Biochemist: The starting design is a nanobody against a glutaredoxin domain-containing protein from Brachionus.

The target sequence is MGASFNKSEITQNSTTNLYEDFIQKTVNSNKIVVFSKTNCSYCTRAKALLSDLNLEYNTIELDRNEQCPESNCQSLIKSLVYQTRIRTVPQIFINGQLIGGYTDLESMSRDKQKFQEFLNKKN

The nanobody sequence is QVQLAESGGGLVQPGGSLRLSCSASGGYFVINIMGWYRQAPGKQRELVASIRMIFKPKTNYADSVKGRFTISRDNVEKRVYLEMNNLKPEDTAVYYCNAQSAITEYWGQGTQVTVSS

Folding the sequences together gives this model.
């Protein structure tokens, strides 16, 4: 347990909110977001799939601390896992909705009509 | 394939309470939203309550149940609960659990709730 909780746990540490807010802002401000690690093969395959579909995407590389709030990707990872209940990368968001990992994206993209309708969905 | 299991329906007198439970199982799918719909005989299925399963919980309620029903979740176990208080005869319906991924919806088999004296 890195961070200590004081007796006023109901006030919650503002650092916890920082990482949750960063995740929310990132996935709501960008159409496609891939939480990734640069040395992850499924992350590379997910990015290649998106590129093959001519889709632009944003990445947060969780092994590059400078990309994370306060240069602290460990805290961002903990928040991401807590919020999504997924302990692996990639974690892919489209239109603010969690798709899952590479296999989820690949499976979803096989239904081109349904996938295109989802991509064009407002929000 | 995701399977939804409901429980907690039954017969209750007006003013009574019931608690519905739904769990998702049967393989890995990302579920963004879970909730409850209901359908009375001869009527269209309608949303009762929904809750976001990722991030902070965000709830929606049908106007007809606000203040009487409360939805809650356990997003670790992929479960949702519907506390139904002050039940009225017009709440009589089959209640269906619903789970939504990005492009797919999943439905339970439904559980009967009957409010009658």
């Amino acid at each position: 347990m890195g961070a200590s909780f004081n007796k006023s746990e109901i006030t919650q540490n503002s650092t916890t909110n920082l990482y949750e807010d960063f995740i929310q802002k990132t996935v709501n401000s960008n159409k496609i977001v891939v939480f990734s690690k640069t040395n992850c093969s499924y992350c590379t395959r997910a990015k290649a799939l998106l590129s093959d579909l001519n889709l632009e995407y944003n990445t947060i590389e969780l092994d590059r601390n400078e990309q994370c709030p306060e240069s602290n990707c460990q805290s961002l990872i903990k928040s991401l896992v807590y919020q999504t209940r997924i302990r692996t990368v990639p974690q892919i968001f489209i239109n603010g909705q969690l798709i899952g990992g590479y296999t989820d994206l690949e499976s979803m993209s096989r239904d081109k009509q349904k996938f295109q309708e989802f991509l064009n969905k407002k929000n | 394939q995701v399977q939804l299991a409901e429980s907690g329906g039954g017969l209750v007198q007006p003013g009574g309470s019931l608690r519905l439970s739904c769990s998702a199982s049967g393989g890995y799918f990302v579920i963004n939203i879970m909730g409850w719909y209901r359908q009375a005989p001869g009527k269209q299925r309608e949303l009762v309550a929904s809750i976001r399963m990722i991030f902070k919980p965000k709830t929606n309620y049908a106007d007809s149940v606000k203040g009487r029903f409360t939805i809650s979740r356990d997003n670790v176990e992929k479960r949702v609960y519907l506390e139904m208080n002050n039940l009225k005869p017009e709440d009589t319906a089959v209640y269906y659990c619903n789970a939504q991924s990005a492009i797919t919806e999943y439905w339970g088999q439904g559980t009967q709730v009957t409010v009658s004296s």

How does it sit?

Structural biologist: Its CDR2 loop lays Phe55 against the target's Ile23, Gln24, Gln83 and Phe93. The binder's Val30, Asn32 and Ile54 meet a target strand around Leu98, while Ala102 and Ile103 in CDR3 reach the target's helical Met108 and Phe118. Numbering is sequential along each chain, not by an antibody scheme. All structures and effects on binding here are computed, not measured. Each variant is built on, and compared with, the best design so far, called the reference.

Biochemist: What happens with valine 30 to aspartate and phenylalanine 55 to histidine?

Structural biologist: That variant is expected to be a much weaker binder. Val30 rests on the target's Leu98 and Ile99, where a charge would probably be costly to bury, and histidine makes the ring at 55 more polar. The variant has no reliable pose, so its contacts are unknown.

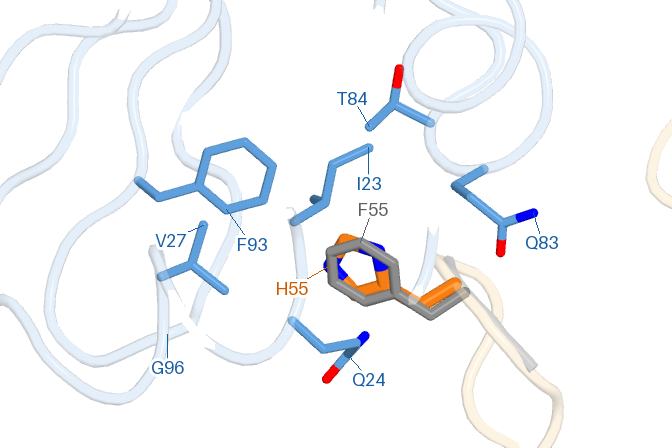
Phenylalanine 55 to histidine, overlaid on the reference pose, with the old side chain gray, the new orange, and target residues including Ile23 and Phe93 blue. Throughout, dashed lines are the polar contacts of just the one model drawn; the discussion ignores those that don't recur across predictions.

Biochemist: And asparagine 32 to threonine with serine 101 to lysine?

Structural biologist: The pair is predicted to be deleterious. Asn32 hydrogen bonds to the backbone of target Leu98, and Ser101 only grazes target Gln97. The new placement is uncertain, but threonine may be too short to keep that bond.

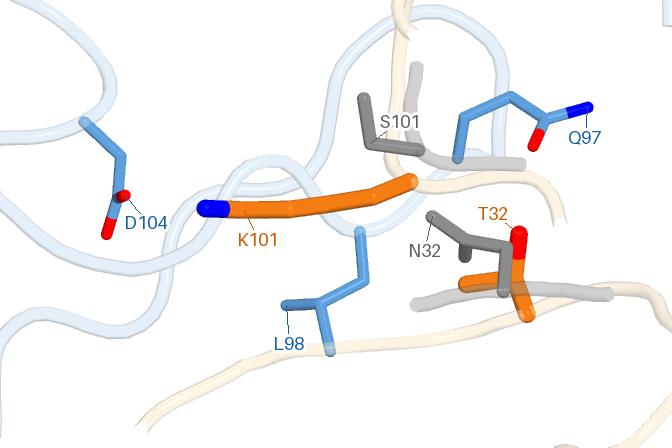
Asparagine 32 to threonine and serine 101 to lysine, near target Gln97 and Leu98.

Biochemist: What about phenylalanine 55 to serine and isoleucine 103 to glutamine?

Structural biologist: A far weaker binder is expected, with no dependable pose. Serine removes the ring lying against target Ile23 and Phe93, while glutamine puts an amide where Ile103 meets target Met108 and Phe118. Both plausibly sacrifice hydrophobic packing.

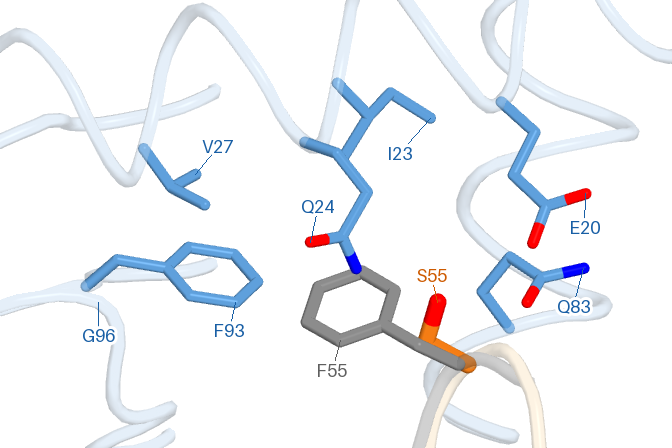
Phenylalanine 55 to serine, overlaid on the reference pose beside target Ile23, Gln83 and Phe93.

Biochemist: How does isoleucine 54 to threonine fare with isoleucine 103 to leucine?

Structural biologist: It is predicted to be strongly deleterious. Threonine offers target Leu98 less nonpolar surface, and leucine changes the shape presented to target Met108 and Phe118. Without a trustworthy structure, the cause stays open.

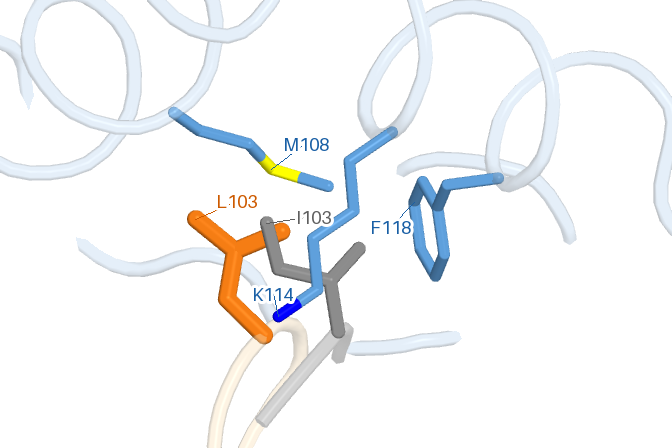
Isoleucine 103 to leucine, with target Met108, Lys114 and Phe118.

Biochemist: And isoleucine 54 to threonine with lysine 56 to tyrosine?

Structural biologist: This too is expected to be a much weaker binder, and its pose is unresolved. Lys56 lies against target Glu20, so tyrosine may forfeit a charge attraction. Thr54 recurs, which makes it suspect, but it never appears alone.

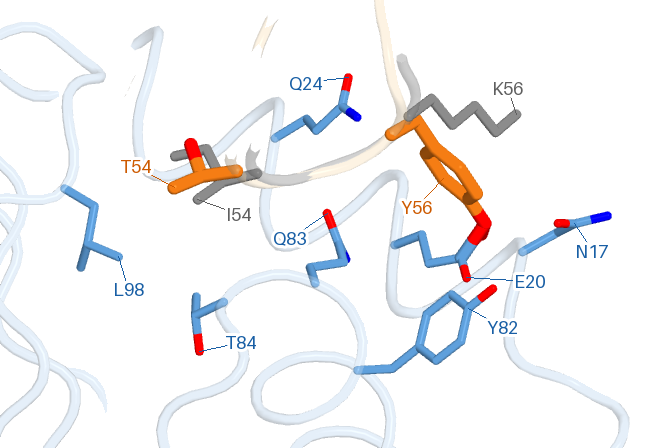
Lysine 56 to tyrosine and isoleucine 54 to threonine, near target Glu20, Gln83 and Leu98.

Biochemist: What comes of phenylalanine 55 to tyrosine and alanine 102 to valine?

Structural biologist: Together they are predicted to be highly deleterious. Tyrosine adds a hydroxyl that may lack a partner near target Ile23 and Phe93, and valine adds branching beside target Met108 and Phe118. No clear pose emerges to distinguish these effects.

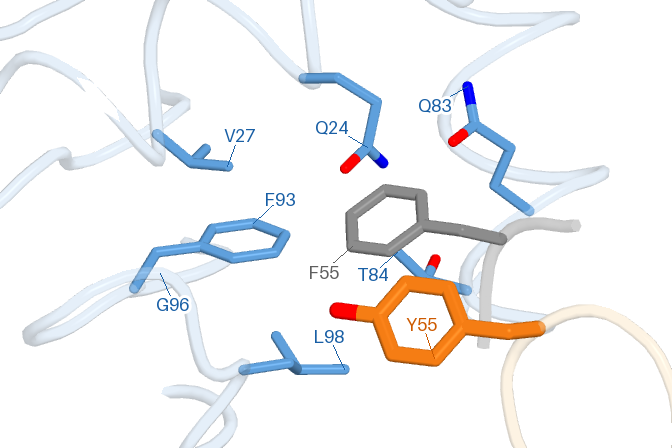
Phenylalanine 55 to tyrosine, among target Gln24, Val27, Gln83 and Phe93.

Biochemist: What about isoleucine 54 to leucine and isoleucine 103 to methionine?

Structural biologist: This variant is expected to be a stronger binder, and it becomes the reference. Leu54 keeps target Leu98 and adds Thr84. Met103 retains target Met108, Lys114 and Phe118 and also reaches Phe115, perhaps because its chain is longer and more flexible. Elsewhere, the binder's Lys56 gains a backbone hydrogen bond to target Glu20 and a salt bridge with target Asp21. Neither edit can take sole credit.

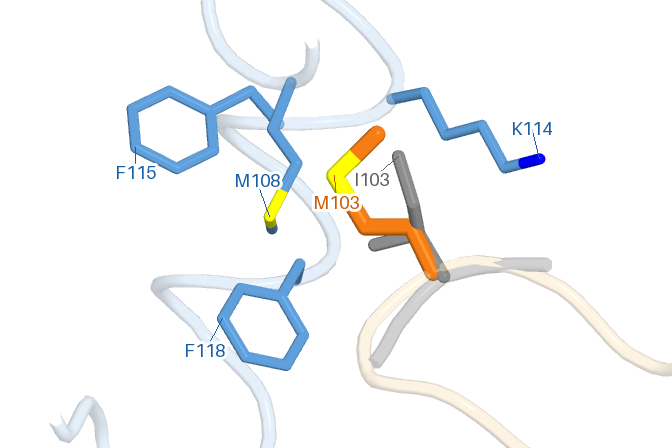
Isoleucine 103 to methionine, with target Met108, Lys114, Phe115 and Phe118.

Biochemist: From there, how about asparagine 32 to tyrosine and phenylalanine 55 to tyrosine?

Structural biologist: They are predicted to be severely deleterious, leaving the placement uncertain. In the reference, Asn32 touches target Gln97 and bonds to the Leu98 backbone, an arrangement a bulky ring probably cannot copy. Phe55 also contacts target Val27, another nonpolar neighbor unlikely to suit a hydroxyl.

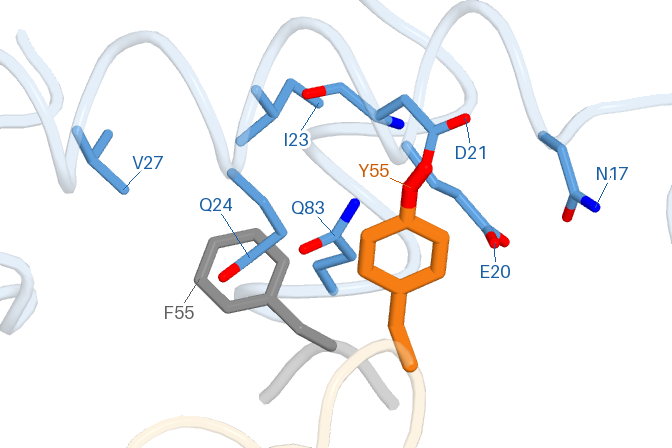
Phenylalanine 55 to tyrosine, near target Glu20, Ile23, Gln24 and Val27.

Biochemist: And leucine 54 to tryptophan with serine 101 to methionine?

Structural biologist: That is expected to be a far weaker binder. Tryptophan may be too large for leucine's place against target Thr84 and Leu98, and methionine may crowd target Gln97, which serine just brushes. There is no reliable pose to confirm either idea.

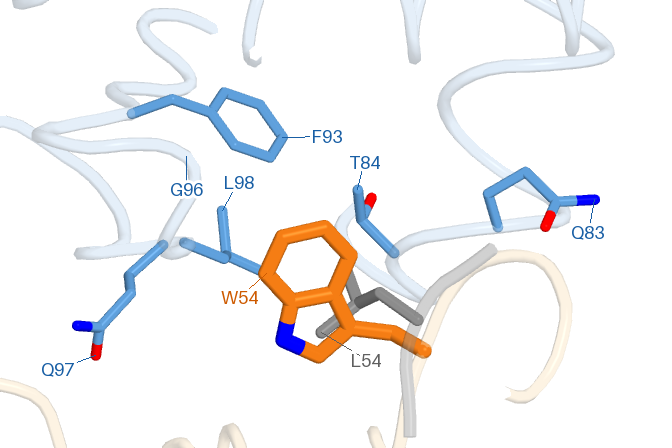
Leucine 54 to tryptophan, beside target Thr84, Phe93 and Leu98.

Biochemist: What of tyrosine 28 to methionine and phenylalanine 55 to asparagine?

Structural biologist: A strongly deleterious effect is predicted. In the reference, Tyr28 of CDR1 lies against target Asp104 and hydrogen bonds to it. Methionine has no side-chain donor, and asparagine is a small, polar substitute for Phe55. The new contacts cannot be assigned.

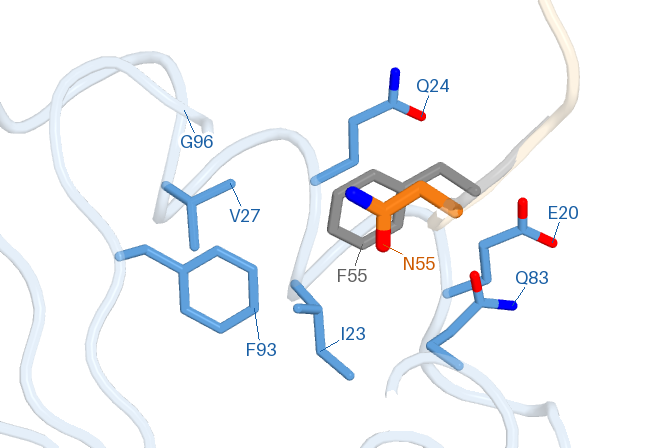
Phenylalanine 55 to asparagine, overlaid on the reference pose near target Ile23, Val27 and Phe93.

Biochemist: And tyrosine 28 to proline with phenylalanine 55 to tyrosine?

Structural biologist: Again a much weaker binder is expected, without a settled pose. Proline cannot donate the bond to target Asp104 and may distort CDR1. Tyr55 has now fared poorly with three different partners, which suggests, without proving, that its hydroxyl is unwelcome.

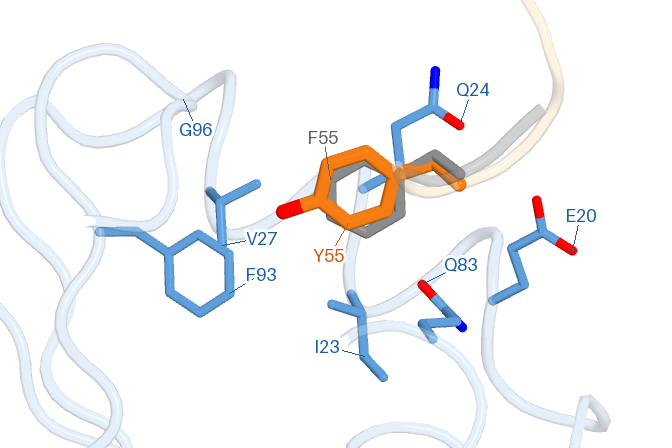
Phenylalanine 55 to tyrosine, with target Ile23, Val27, Gln83 and Phe93.

Biochemist: What happens with leucine 54 to valine and methionine 103 to isoleucine?

Structural biologist: These edits are predicted to be highly deleterious. Val54 still touches target Leu98 but loses Thr84. Ile103 loses target Phe115 and the backbone hydrogen bond to Lys114. Shorter side chains that branch near the backbone seem to lack the reach.

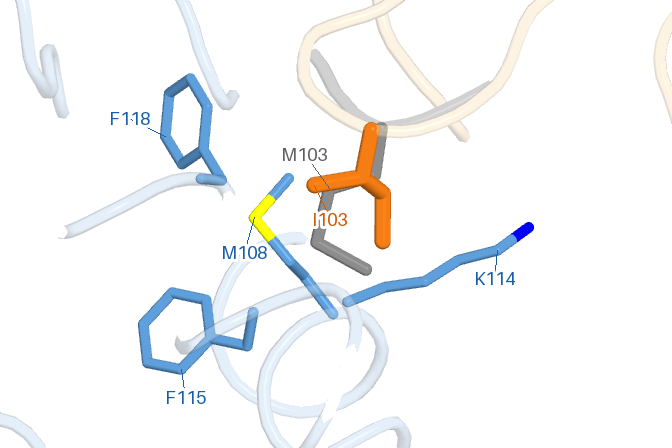
Methionine 103 to isoleucine, beside target Met108, Lys114, Phe115 and Phe118.

Biochemist: How about tyrosine 28 to glycine and phenylalanine 55 to glycine?

Structural biologist: The result is expected to be a far weaker binder, and it cannot be placed with confidence. The rings that meet target Asp104 and the Ile23 patch both vanish, and glycine may also loosen the two loops.

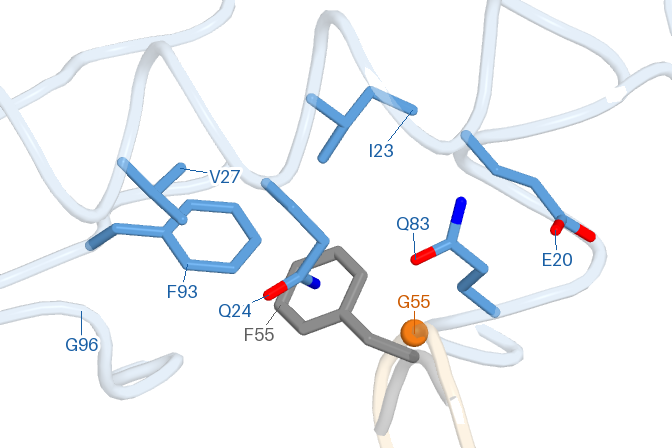
Phenylalanine 55 to glycine, near target Ile23, Gln24, Val27 and Phe93.

Biochemist: And leucine 54 to isoleucine with methionine 103 to arginine?

Structural biologist: That combination is predicted to be strongly deleterious. Ile54 keeps leucine's partners and adds target Gln83. Arg103 hydrogen bonds to target Ser107 and still touches Met108, but gives up Lys114, Phe115 and Phe118. The binder's Ala102 also loses target Met108. The new polar bond apparently cannot repay the lost packing.

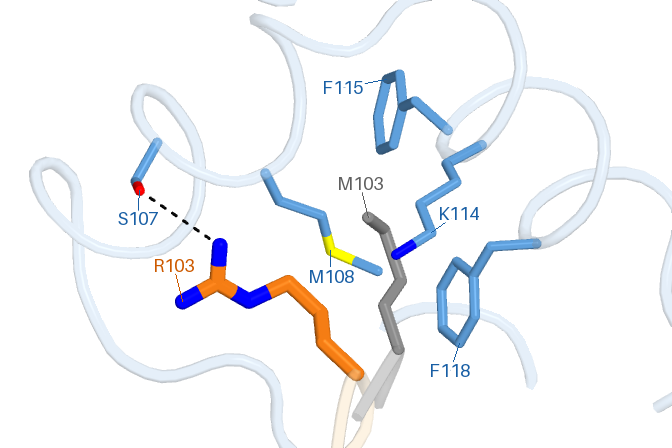
Methionine 103 to arginine, with target Ser107, Met108, Phe115 and Phe118.

Biochemist: What about serine 101 to glycine and alanine 102 to phenylalanine?

Structural biologist: This is expected to be a much stronger binder, and both edits join the reference. Where alanine touches only target Met108 and Phe118, Phe102 also reaches Ile94, Gln97, Ile99 and Phe115, seemingly filling a hydrophobic hollow between the target's strands and helices. Gly101, like serine, hardly meets target Gln97, though it may help the loop seat the ring. Their contributions are not separated.

Meanwhile, the binder's Leu54 trades target Thr84 for Phe93, framework Asn75 gains a hydrogen bond to the backbone of target Gln83, and Met103 loses its backbone bond to target Lys114.

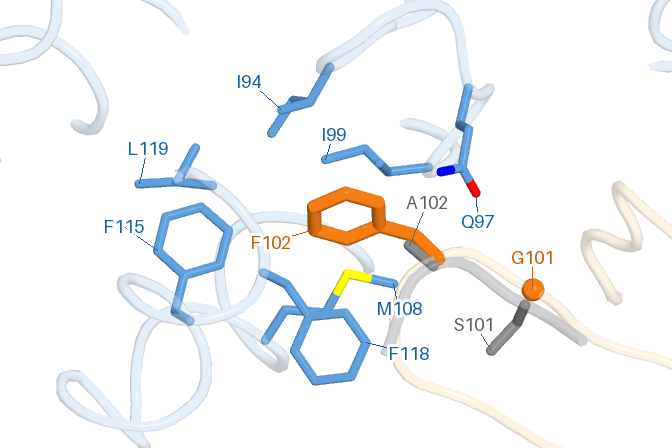
Alanine 102 to phenylalanine and serine 101 to glycine, among target Ile94, Gln97, Ile99, Met108, Phe115 and Phe118.

Biochemist: How does tyrosine 28 to lysine fare with glycine 101 to histidine?

Structural biologist: It is predicted to be severely deleterious. Tyr28 now rests on target Ile86 as well as bonding to Asp104. Neither new residue holds a stable target contact, although lysine could in principle pair with that aspartate. The binder's Met103 regains its backbone bond, but Val30, Leu54 and Asn75 lose target Ile99, Phe93 and Gln83 respectively, suggesting a wider shift.

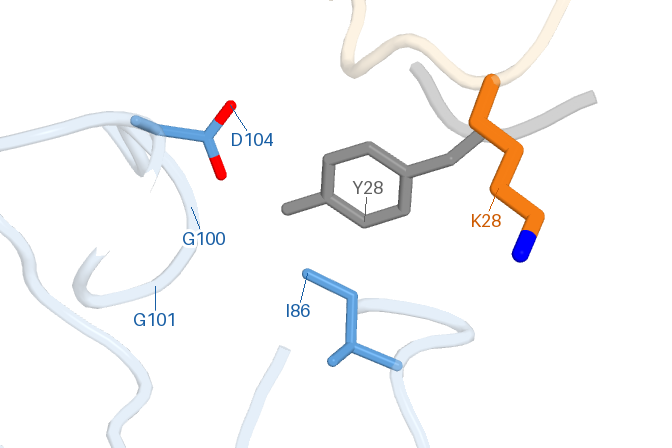
Tyrosine 28 to lysine, near target Ile86 and Asp104.

Biochemist: And tyrosine 28 to asparagine with valine 30 to leucine?

Structural biologist: A much weaker binder is expected. Leu30 keeps target Leu98 and Ile99 and adds Ile86 and Gly100, but Asn28 finds no lasting partner, perhaps being too short. The binder's Leu54 and Asn75 again lose target Phe93 and Gln83. Extra contacts at one position need not improve the whole interface.

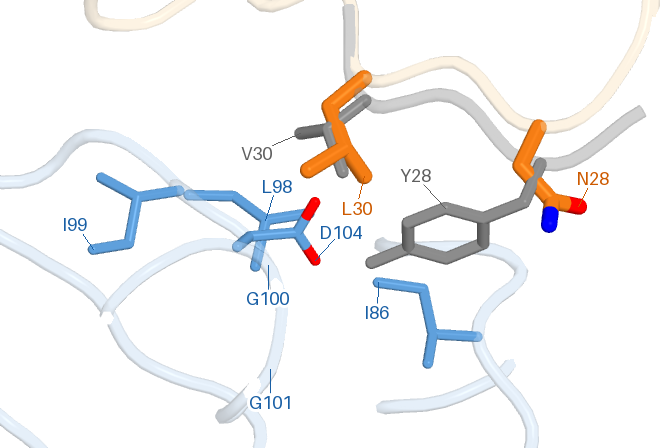
Valine 30 to leucine and tyrosine 28 to asparagine, with target Ile86, Leu98, Ile99 and Asp104.

Biochemist: What about tyrosine 28 to isoleucine and phenylalanine 102 to tyrosine?

Structural biologist: The pair is predicted to be deleterious. Ile28 does not maintain tyrosine's contacts with target Ile86 and Asp104. Tyr102 keeps most of the ring's packing and hydrogen bonds to the backbone of target Phe118, but loses Phe115. Either edit could account for the decline.

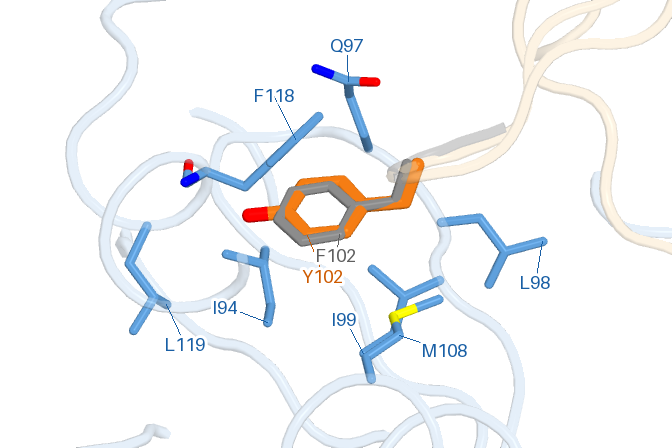
Phenylalanine 102 to tyrosine, among target Ile94, Ile99, Met108 and Phe118.

Biochemist: Which design is best overall?

Structural biologist: The one carrying Leu54, Gly101, Phe102 and Met103. It has a confidently modelled interface and is expected to be a much stronger binder than the start.

Its sequence is QVQLAESGGGLVQPGGSLRLSCSASGGYFVINIMGWYRQAPGKQRELVASIRMLFKPKTNYADSVKGRFTISRDNVEKRVYLEMNNLKPEDTAVYYCNAQGFMTEYWGQGTQVTVSS

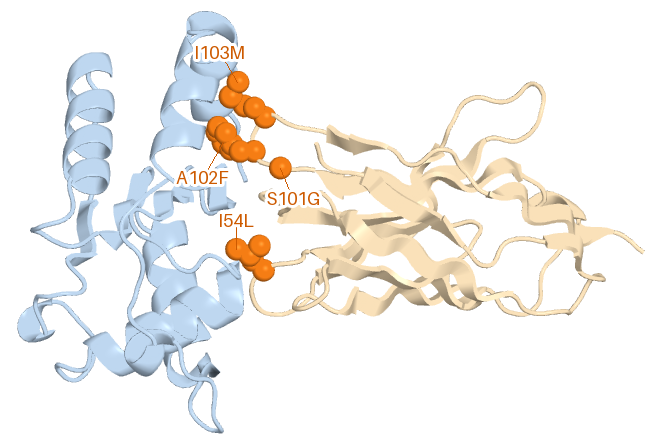
The final complex, with the target pale blue, the binder pale orange and side chains that differ from the start as orange spheres.

Biochemist: So what does this target want from a binder?

Structural biologist: The predictions favor hydrophobic packing on both sides of the target's Leu98 strand. In CDR3, that means an aromatic ring at 102 and a flexible methionine at 103 against target Met108, Phe115 and Phe118, with a small residue at 101. In CDR2, it means phenylalanine at 55 against target Ile23 and Val27, and leucine at 54 against target Phe93 and Leu98. In CDR1, they favor keeping Val30 on the strand, Asn32 bonded to its backbone, and Tyr28 bonded to target Asp104.

They disfavor variants that replace Tyr28 or Phe55, put polar or charged groups at 30, 54 or 103, shrink or greatly enlarge 54, or add bulk at 101. Because the edits all come in pairs, each single-position preference remains an inference.